# Side chains at a minibinder's interface with a DNA methyltransferase

The target was a bacterial DNA cytosine methyltransferase.

Target sequence: MSSANIPSPYKRAGYDVYQVDIKLGIDILELQPEDIPDNVYGILAAPPCTDFAGSGAQYWKAKDLDGRTDSSLALVDKTLEIISWCDPKFWVLENPVGRLSKLRPQLGDPWYFQPWHYGDAYTKKTGLWGTFNKDLIKQEVTPDPNSWIMKLGGKSERTKELRSMTPLGFAEAFFKANP

Starting binder sequence: MTKEERLERLRFELRNLQMRLQVVLADKEDEAEGDPKSLIPEEEKLSEEEYRRRIRHVERLIEEVER

This is the structural model for those sequences.
Amino acid sequence: MSSANIPSPYKRAGYDVYQVDIKLGIDILELQPEDIPDNVYGILAAPPCTDFAGSGAQYWKAKDLDGRTDSSLALVDKTLEIISWCDPKFWVLENPVGRLSKLRPQLGDPWYFQPWHYGDAYTKKTGLWGTFNKDLIKQEVTPDPNSWIMKLGGKSERTKELRSMTPLGFAEAFFKANP
Amino acid sequence: MTKEERLERLRFELRNLQMRLQVVLADKEDEAEGDPKSLIPEEEKLSEEEYRRRIRHVERLIEEVER
């Protein structure tokens, strides 16, 4: 579960959505099976990506040496553990293109998408792992050849959210394929 | 064009406008905080006010089609 846009179509359709996010004061690493609602139907996960994303490759060595890589991998591992507790009908783990596949090869090959496949005119190649219906209905548009999001140079909260959020069009297409 | 097809196109346009507004707002917030300027050409951006105006227009069109 995350604060990304991907749960929004489920909320609008009347599903009970349980969000786990550090911004809501919930430490995912401390979660126990008794903290999780019974009969979880689906899990949509987007653990923090900054330590794995290819755009930050120049910092990977420093992150490995100071423990940030291990801390971020612990979040991924815990997410997978929670998924195993729930045995949901579908689940997805989202991360941008980067090194997570190499750090956790047991995940296998990701299924990739771009925002512009589903109506959002920008690029942000993103990998998905999990058990879900991959037959999503596309709404292809012409992407901006230089994604506006990638041209932002700052560190404001809004810039960080824009760089991390799930494209709205993908979220709708995912829901239609995985109701 | 069916009602559903028209609504789909309007909602896609609305999402694109909303994204552009958020990027313009982020660019302003970054600049105000003394961060590096974005690489977005100034001639490609509309003002915040213009994006908000276009959003309101598309929202009104959606309401009219849904009636």
């Amino acid at each position: 579960m995350s604060s990304a846009n991907i749960p929004s179509p489920y909320k609008r359709a009347g599903y009970d959505v349980y969000q786990v996010d550090i911004k809501l004061g919930i430490d995912i690493l401390e979660l126990q099976p008794e903290d999780i609602p019974d009969n979880v139907y689906g899990i949509l996960a987007a653990p923090p990506c900054t330590d794995f994303a290819g755009s930050g490759a120049q910092y990977w060595k420093a992150k490995d040496l100071d423990g940030r890589t291990d801390s971020s991998l612990a979040l991924v591992d815990k997410t997978l553990e929670i998924i195993s507790w729930c045995d949901p009908k579908f689940w997805v783990l989202e991360n941008p293109v980067g090194r997570l596949s190499k750090l956790r090869p047991q995940l296998g090959d990701p299924w990739y998408f771009q925002p512009w496949h589903y109506g959002d005119a920008y690029t942000k190649k993103t990998g998905l792992w999990g058990t879900f219906n991959k037959d999503l209905i596309k709404q292809e548009v012409t992407p901006d050849p230089n994604s506006w999001i990638m041209k932002l140079g700052g560190k404001s909260e809004r810039t960080k959210e824009l760089r991390s959020m799930t494209p709205l069009g993908f979220a709708e297409a995912f829901f239609k394929a995985n109701p | 064009m069916t009602k559903e097809e028209r609504l789909e196109r309007l909602r896609f346009e609305l999402r694109n406008l909303q994204m552009r507004l958020q990027v313009v707002l982020a660019d302003k917030e970054d600049e105000a905080e003394g961060d590096p300027k974005s690489l977005i050409p100034e001639e490609e951006k509309l003002s915040e006010e213009e994006y908000r105006r276009r959003i309101r227009h598309v929202e009104r069109l959606i309401e009219e089609v849904e009636r």

Binding was never measured; every structure and outcome here was a computed prediction.

## The middle of the first helix

The first variant was M19Q+Q22W. The binder's Met19 had rested against target Ile149 and Met165, while its Gln22 hydrogen-bonded to target Arg158 and touched Leu162 (all residues numbered above 100 are the target's). The pair was predicted to hurt binding. Gln19 bonded to Asp120 and touched Leu168, and Trp22 lay against Leu162, Met165 and Leu168. These contacts apparently did not repay the loss of methionine's packing and the Arg158 bond. The starting design remained the incumbent, the best so far and the basis of the next variant.

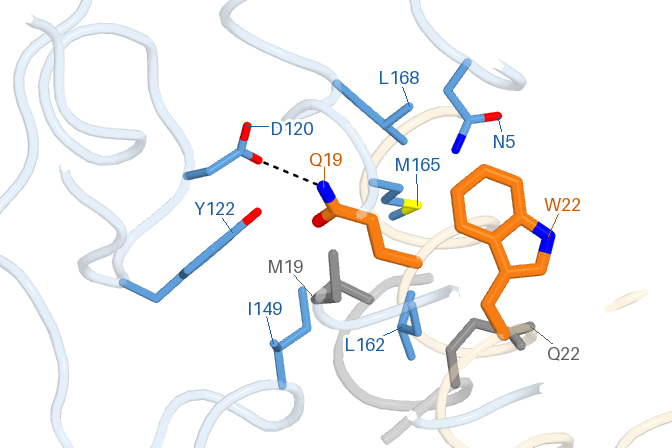
M19Q+Q22W, with old side chains gray, new ones orange, and target residues including Asp120, Ile149, Leu162 and Met165 blue. The close-ups each come from a single predicted structure, whose polar contacts are dashed; some don't hold up in repeat predictions, and the text doesn't count them.

In M19L+R20V, Met19 changed along with Arg20, which had leaned on target Trp148. Put simply, the binder was predicted to stick about as before. Leu19 kept Ile149 and traded Met165 for Tyr122, and Val20 still reached Trp148. One set of nonpolar contacts probably stood in for another. Neither change was kept.

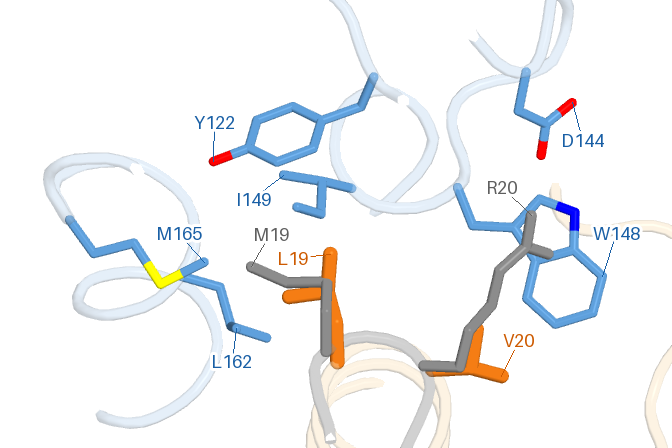
M19L+R20V beside target Tyr122, Trp148, Ile149 and Met165.

E8D+F12H+M19I replaced Met19 again, together with Glu8, hydrogen-bonded to target Gln139, and Phe12, which lay against Gly119 and Gln139. Through these changes, predicted affinity held roughly steady. The shorter Asp8 hardly reached Gln139, His12 met Gly119 and Val141, and Ile19 touched the same residues as leucine had. Position 19 seemed to accept several hydrophobic shapes. The incumbent stayed.

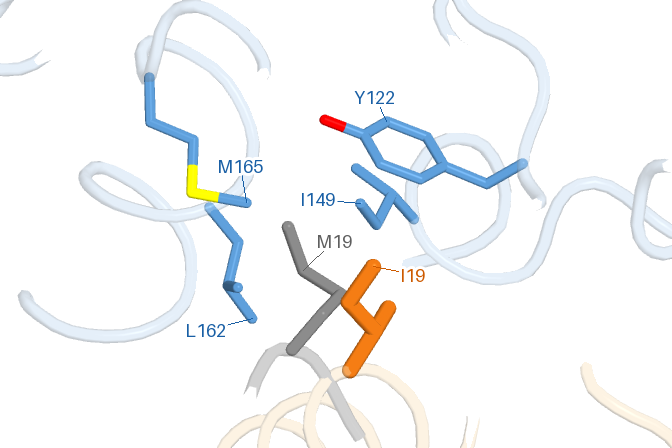
M19I among target Tyr122, Ile149, Leu162 and Met165.

## The loop and the neighboring helix

R20G+I40V shortened two binder residues that touched target Trp148, with Ile40 also contacting Lys151. Modelled engagement of the target waned. Gly20 only grazed Asn146, Val40 held Trp148 alone, and the binder's Ser38 and Leu39 lost packing. Glycine may have cost both contact and helix stability, though its effect was not isolated.

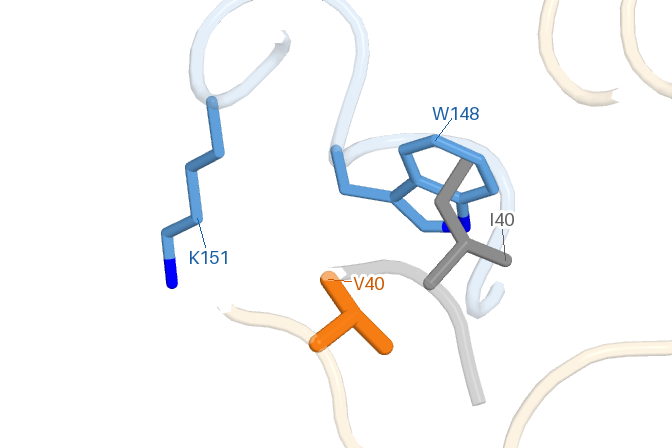
I40V beside target Trp148 and Lys151.

E29G+S38L replaced Glu29, which formed a salt bridge with target Arg158, and Ser38, which touched Leu152. The model's guess was that binding weakened greatly. The binder could not be placed reliably, leaving no new contacts to read. Exchanging a charge pair for a helix-loosening glycine was one plausible cause.

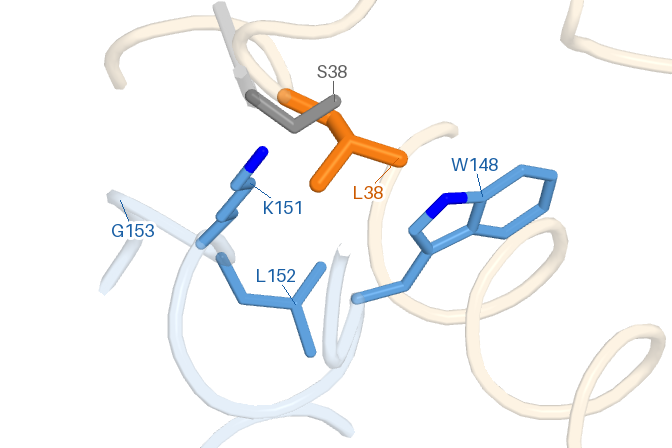
S38L with target Trp148, Lys151, Leu152 and Gly153.

Next came D35H+I40V. The binder's Asp35 had touched target Gly154 and bonded to the backbone of Lys155, while Ile40 lay on Trp148 and Lys151. The pair was predicted to help binding, and this variant became the incumbent. His35 settled against Lys155, Val40 kept both partners, and binder Asp30 gained a bond to the Lys155 backbone and packing with Ser156. A closer fit along this target loop may have explained the gain.

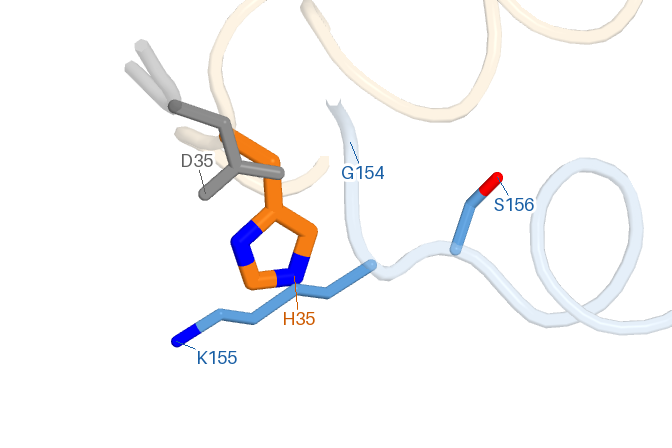
D35H beside target Gly154, Lys155 and Ser156.

V24H+K45E altered two binder neighbors of target Trp148: Val24 had skimmed it, and Lys45 had lain against it. In short, the binder was expected to stick far less tightly. No dependable bound arrangement emerged. A carboxylate or a bulkier histidine may have been unwelcome near the indole ring, but the contacts could not settle this.

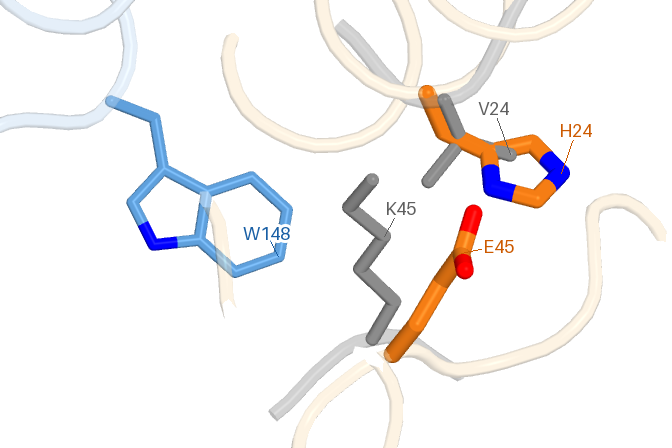
V24H+K45E near target Trp148, with the variant overlaid on the earlier pose.

## Along the first helix and its flanks

R15Q+A26E changed Arg15, which paired with target Asp120 and touched Leu168, and Ala26, which sat against Arg158. With this modification, computed affinity fell sharply, and the binder's placement became uncertain. Glutamine could not preserve the salt bridge, and glutamate may have been too large for alanine's space. Either could have been responsible.

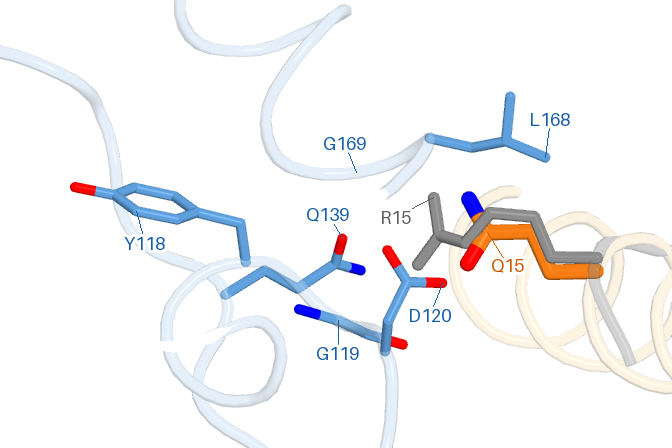
R15Q overlaid on the earlier pose, near target Tyr118, Asp120 and Leu168.

E8A+Y51E replaced Glu8, the hydrogen-bond partner of target Gln139, and Tyr51, which reached Trp148 from the binder's second helix. Predicted engagement declined. Neither new residue held a lasting contact, and the binder's Arg20 and Asp30 lost contacts too. These losses probably outweighed gains at Phe12, Asn16 and Met19.

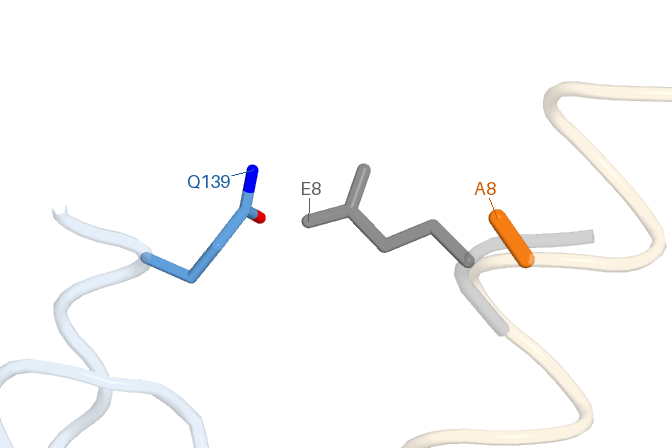
E8A opposite target Gln139.

P36S+S38I involved binder residues at the fringe of the interface, Pro36 near target Gly153 and Gly154, and Ser38 near Lys151 through Gly153. The computed estimate was weaker binding. Ser36 had no stable partner, Ile38 only brushed Lys151, and the binder's Leu39 and Asp30 lost bonds to the target backbone. Removing proline or adding a branched side chain may have reshaped the loop.

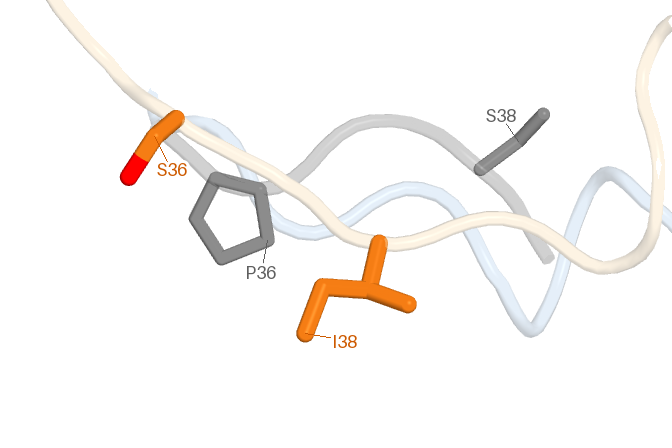
P36S+S38I, with the old binder overlaid on the new pose and no target residue near enough to draw.

Then came F12I+K45L. In the incumbent, Phe12 scarcely met target Gly119, and Lys45 rested on Trp148. The changes were predicted to help binding, and both were carried forward. Ile12 fitted against Gly119 and Gln139, while Leu45 made no consistent contact. Binder Arg15 gained a bond to the backbone of Tyr118, and Asn16 to those of Gly119 and Ala121. This suggested a better-seated helix, although neither change was tested alone.

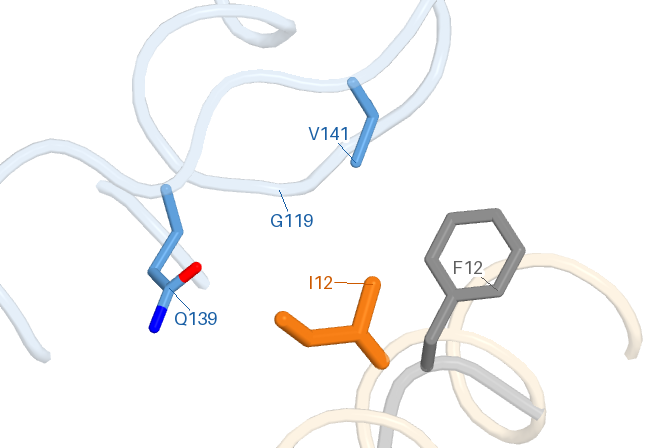
F12I among target Gly119, Gln139 and Val141.

## Around target Arg158 and Trp148

E8Y+A26L+E33D changed three binder residues: Glu8, bonded to target Gln139; Ala26, nestled among Leu152, Arg158 and Thr159; and Glu33, against Ser156. Put simply, the variant was predicted to hold on far more weakly. It yielded no trustworthy complex. As with A26E, crowding at position 26 was a reasonable suspect, but the companion changes left this unproven.

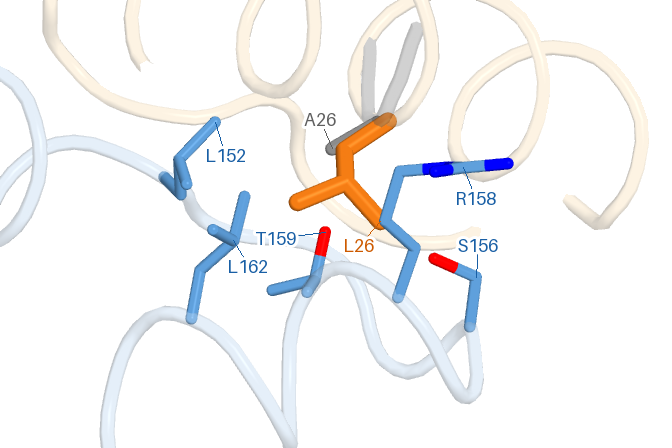
A26L overlaid on the earlier pose, among target Leu152, Arg158 and Thr159.

L25K+E33T+H35R replaced Leu25, lying on target Arg158, Glu33 on Ser156, and His35 on Gly154 and Lys155. Through these changes, modelled affinity stayed about level. Lys25 still touched Arg158 despite their like charges, Thr33 met Lys155 and Ser156, and Arg35 moved to Gly153. Gains and losses perhaps cancelled, and the incumbent was retained.

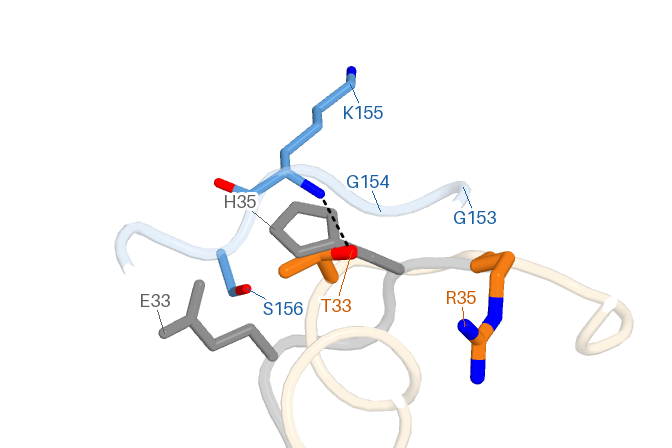
E33T+H35R along target Gly153, Gly154, Lys155 and Ser156.

In Q22N+D27F+S38Q, the outgoing Gln22 had contacted target Arg158 and Leu162, Asp27 had only grazed Leu152, and Ser38 had rested on that same leucine. Predicted engagement intensified, making this the incumbent. Asn22 preserved the Arg158 hydrogen bond and the Leu162 contact, Phe27 covered Trp148 and Leu152, and Gln38 reached Trp148. Fuller burial of this hydrophobic patch was a likely reason, with credit belonging to the changes as a group.

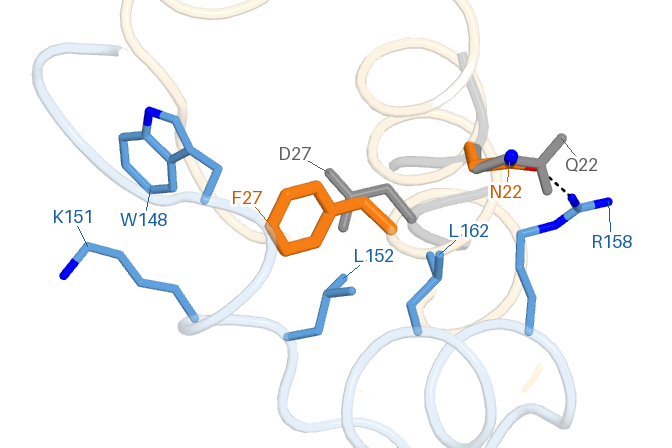
Q22N+D27F with target Trp148, Leu152, Arg158 and Leu162.

E29K+E44L exchanged two binder glutamates: Glu29, salt-bridged to target Arg158, and Glu44, which hydrogen-bonded to Asn146 and Trp148 and lay against the latter. The model's guess was much weaker binding. Lys29 made little contact with Arg158, and Leu44 touched Trp148 without the hydrogen bonds. Losing the salt bridge fitted the earlier E29G result, though charge repulsion and the missing bonds could also have contributed.

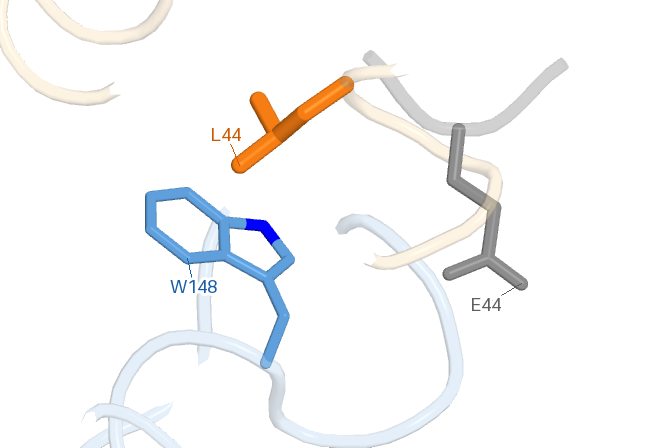
E44L beside target Trp148, with the old binder overlaid on the new pose.

I12R+R20G+H35D altered Ile12, against target Gly119 and Gln139; Arg20, now paired with Asp144; and His35, against Gly153 and Gly154. The combination was predicted to hurt binding. Arg12 added a bond to Gln139 and Asp35 one to the Lys155 backbone, but Gly20 lost the salt bridge, and the binder's Phe27 and Gln38 left Trp148. Glycine at position 20 may again have unsettled the helix.

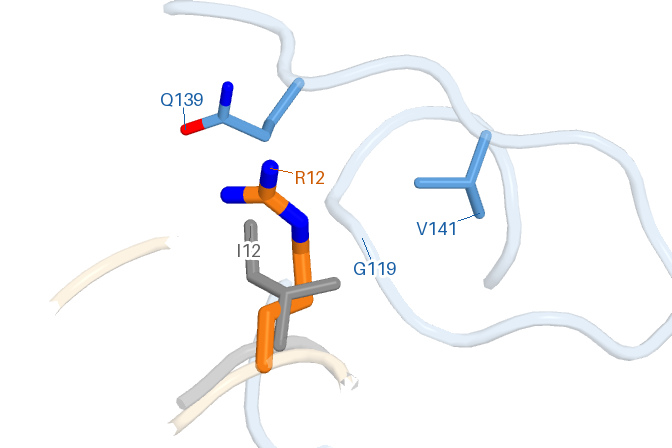
I12R among target Gly119, Gln139 and Val141.

## The interface as a whole

The best design combined F12I+Q22N+D27F+D35H+S38Q+I40V+K45L. It was predicted to bind far better than the starting design, with a confidently modelled interface.

Final binder sequence: MTKEERLERLRIELRNLQMRLNVVLAFKEDEAEGHPKQLVPEEELLSEEEYRRRIRHVERLIEEVER

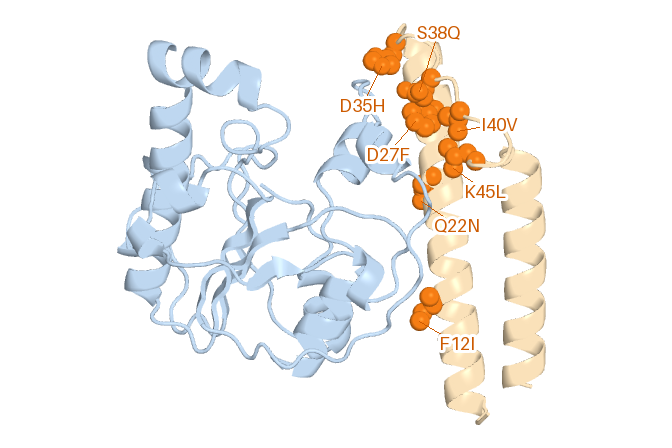
The final complex, with the target pale blue, the binder pale orange, and side chains that differ from the start as orange spheres.

The predictions favored a binder helix with a hydrophobic center and polar anchors on either side. In the center, position 19 took methionine, leucine or isoleucine, while Val23 and Phe27 covered the target patch of Trp148, Ile149 and Leu152. Binder loop residues 38, 40, 41, 44 and 45 gathered around the same tryptophan.

The favored anchors were arginines at 15 and 20 facing target Asp120 and Asp144, and an amide at 22 and glutamate at 29 facing Arg158. The binder's Glu8 bonded to target Gln139, with Ile12 packed alongside, and its Asn16 and Asp30 bonded to the target backbone.

Variants fared worse in the predictions when they enlarged Ala26, put glycine in the helix, replaced Arg15 or Glu29, or placed glutamate at 45 or 51 near target Trp148. Each of those changes came with others, so they remained likely things to avoid rather than isolated causes.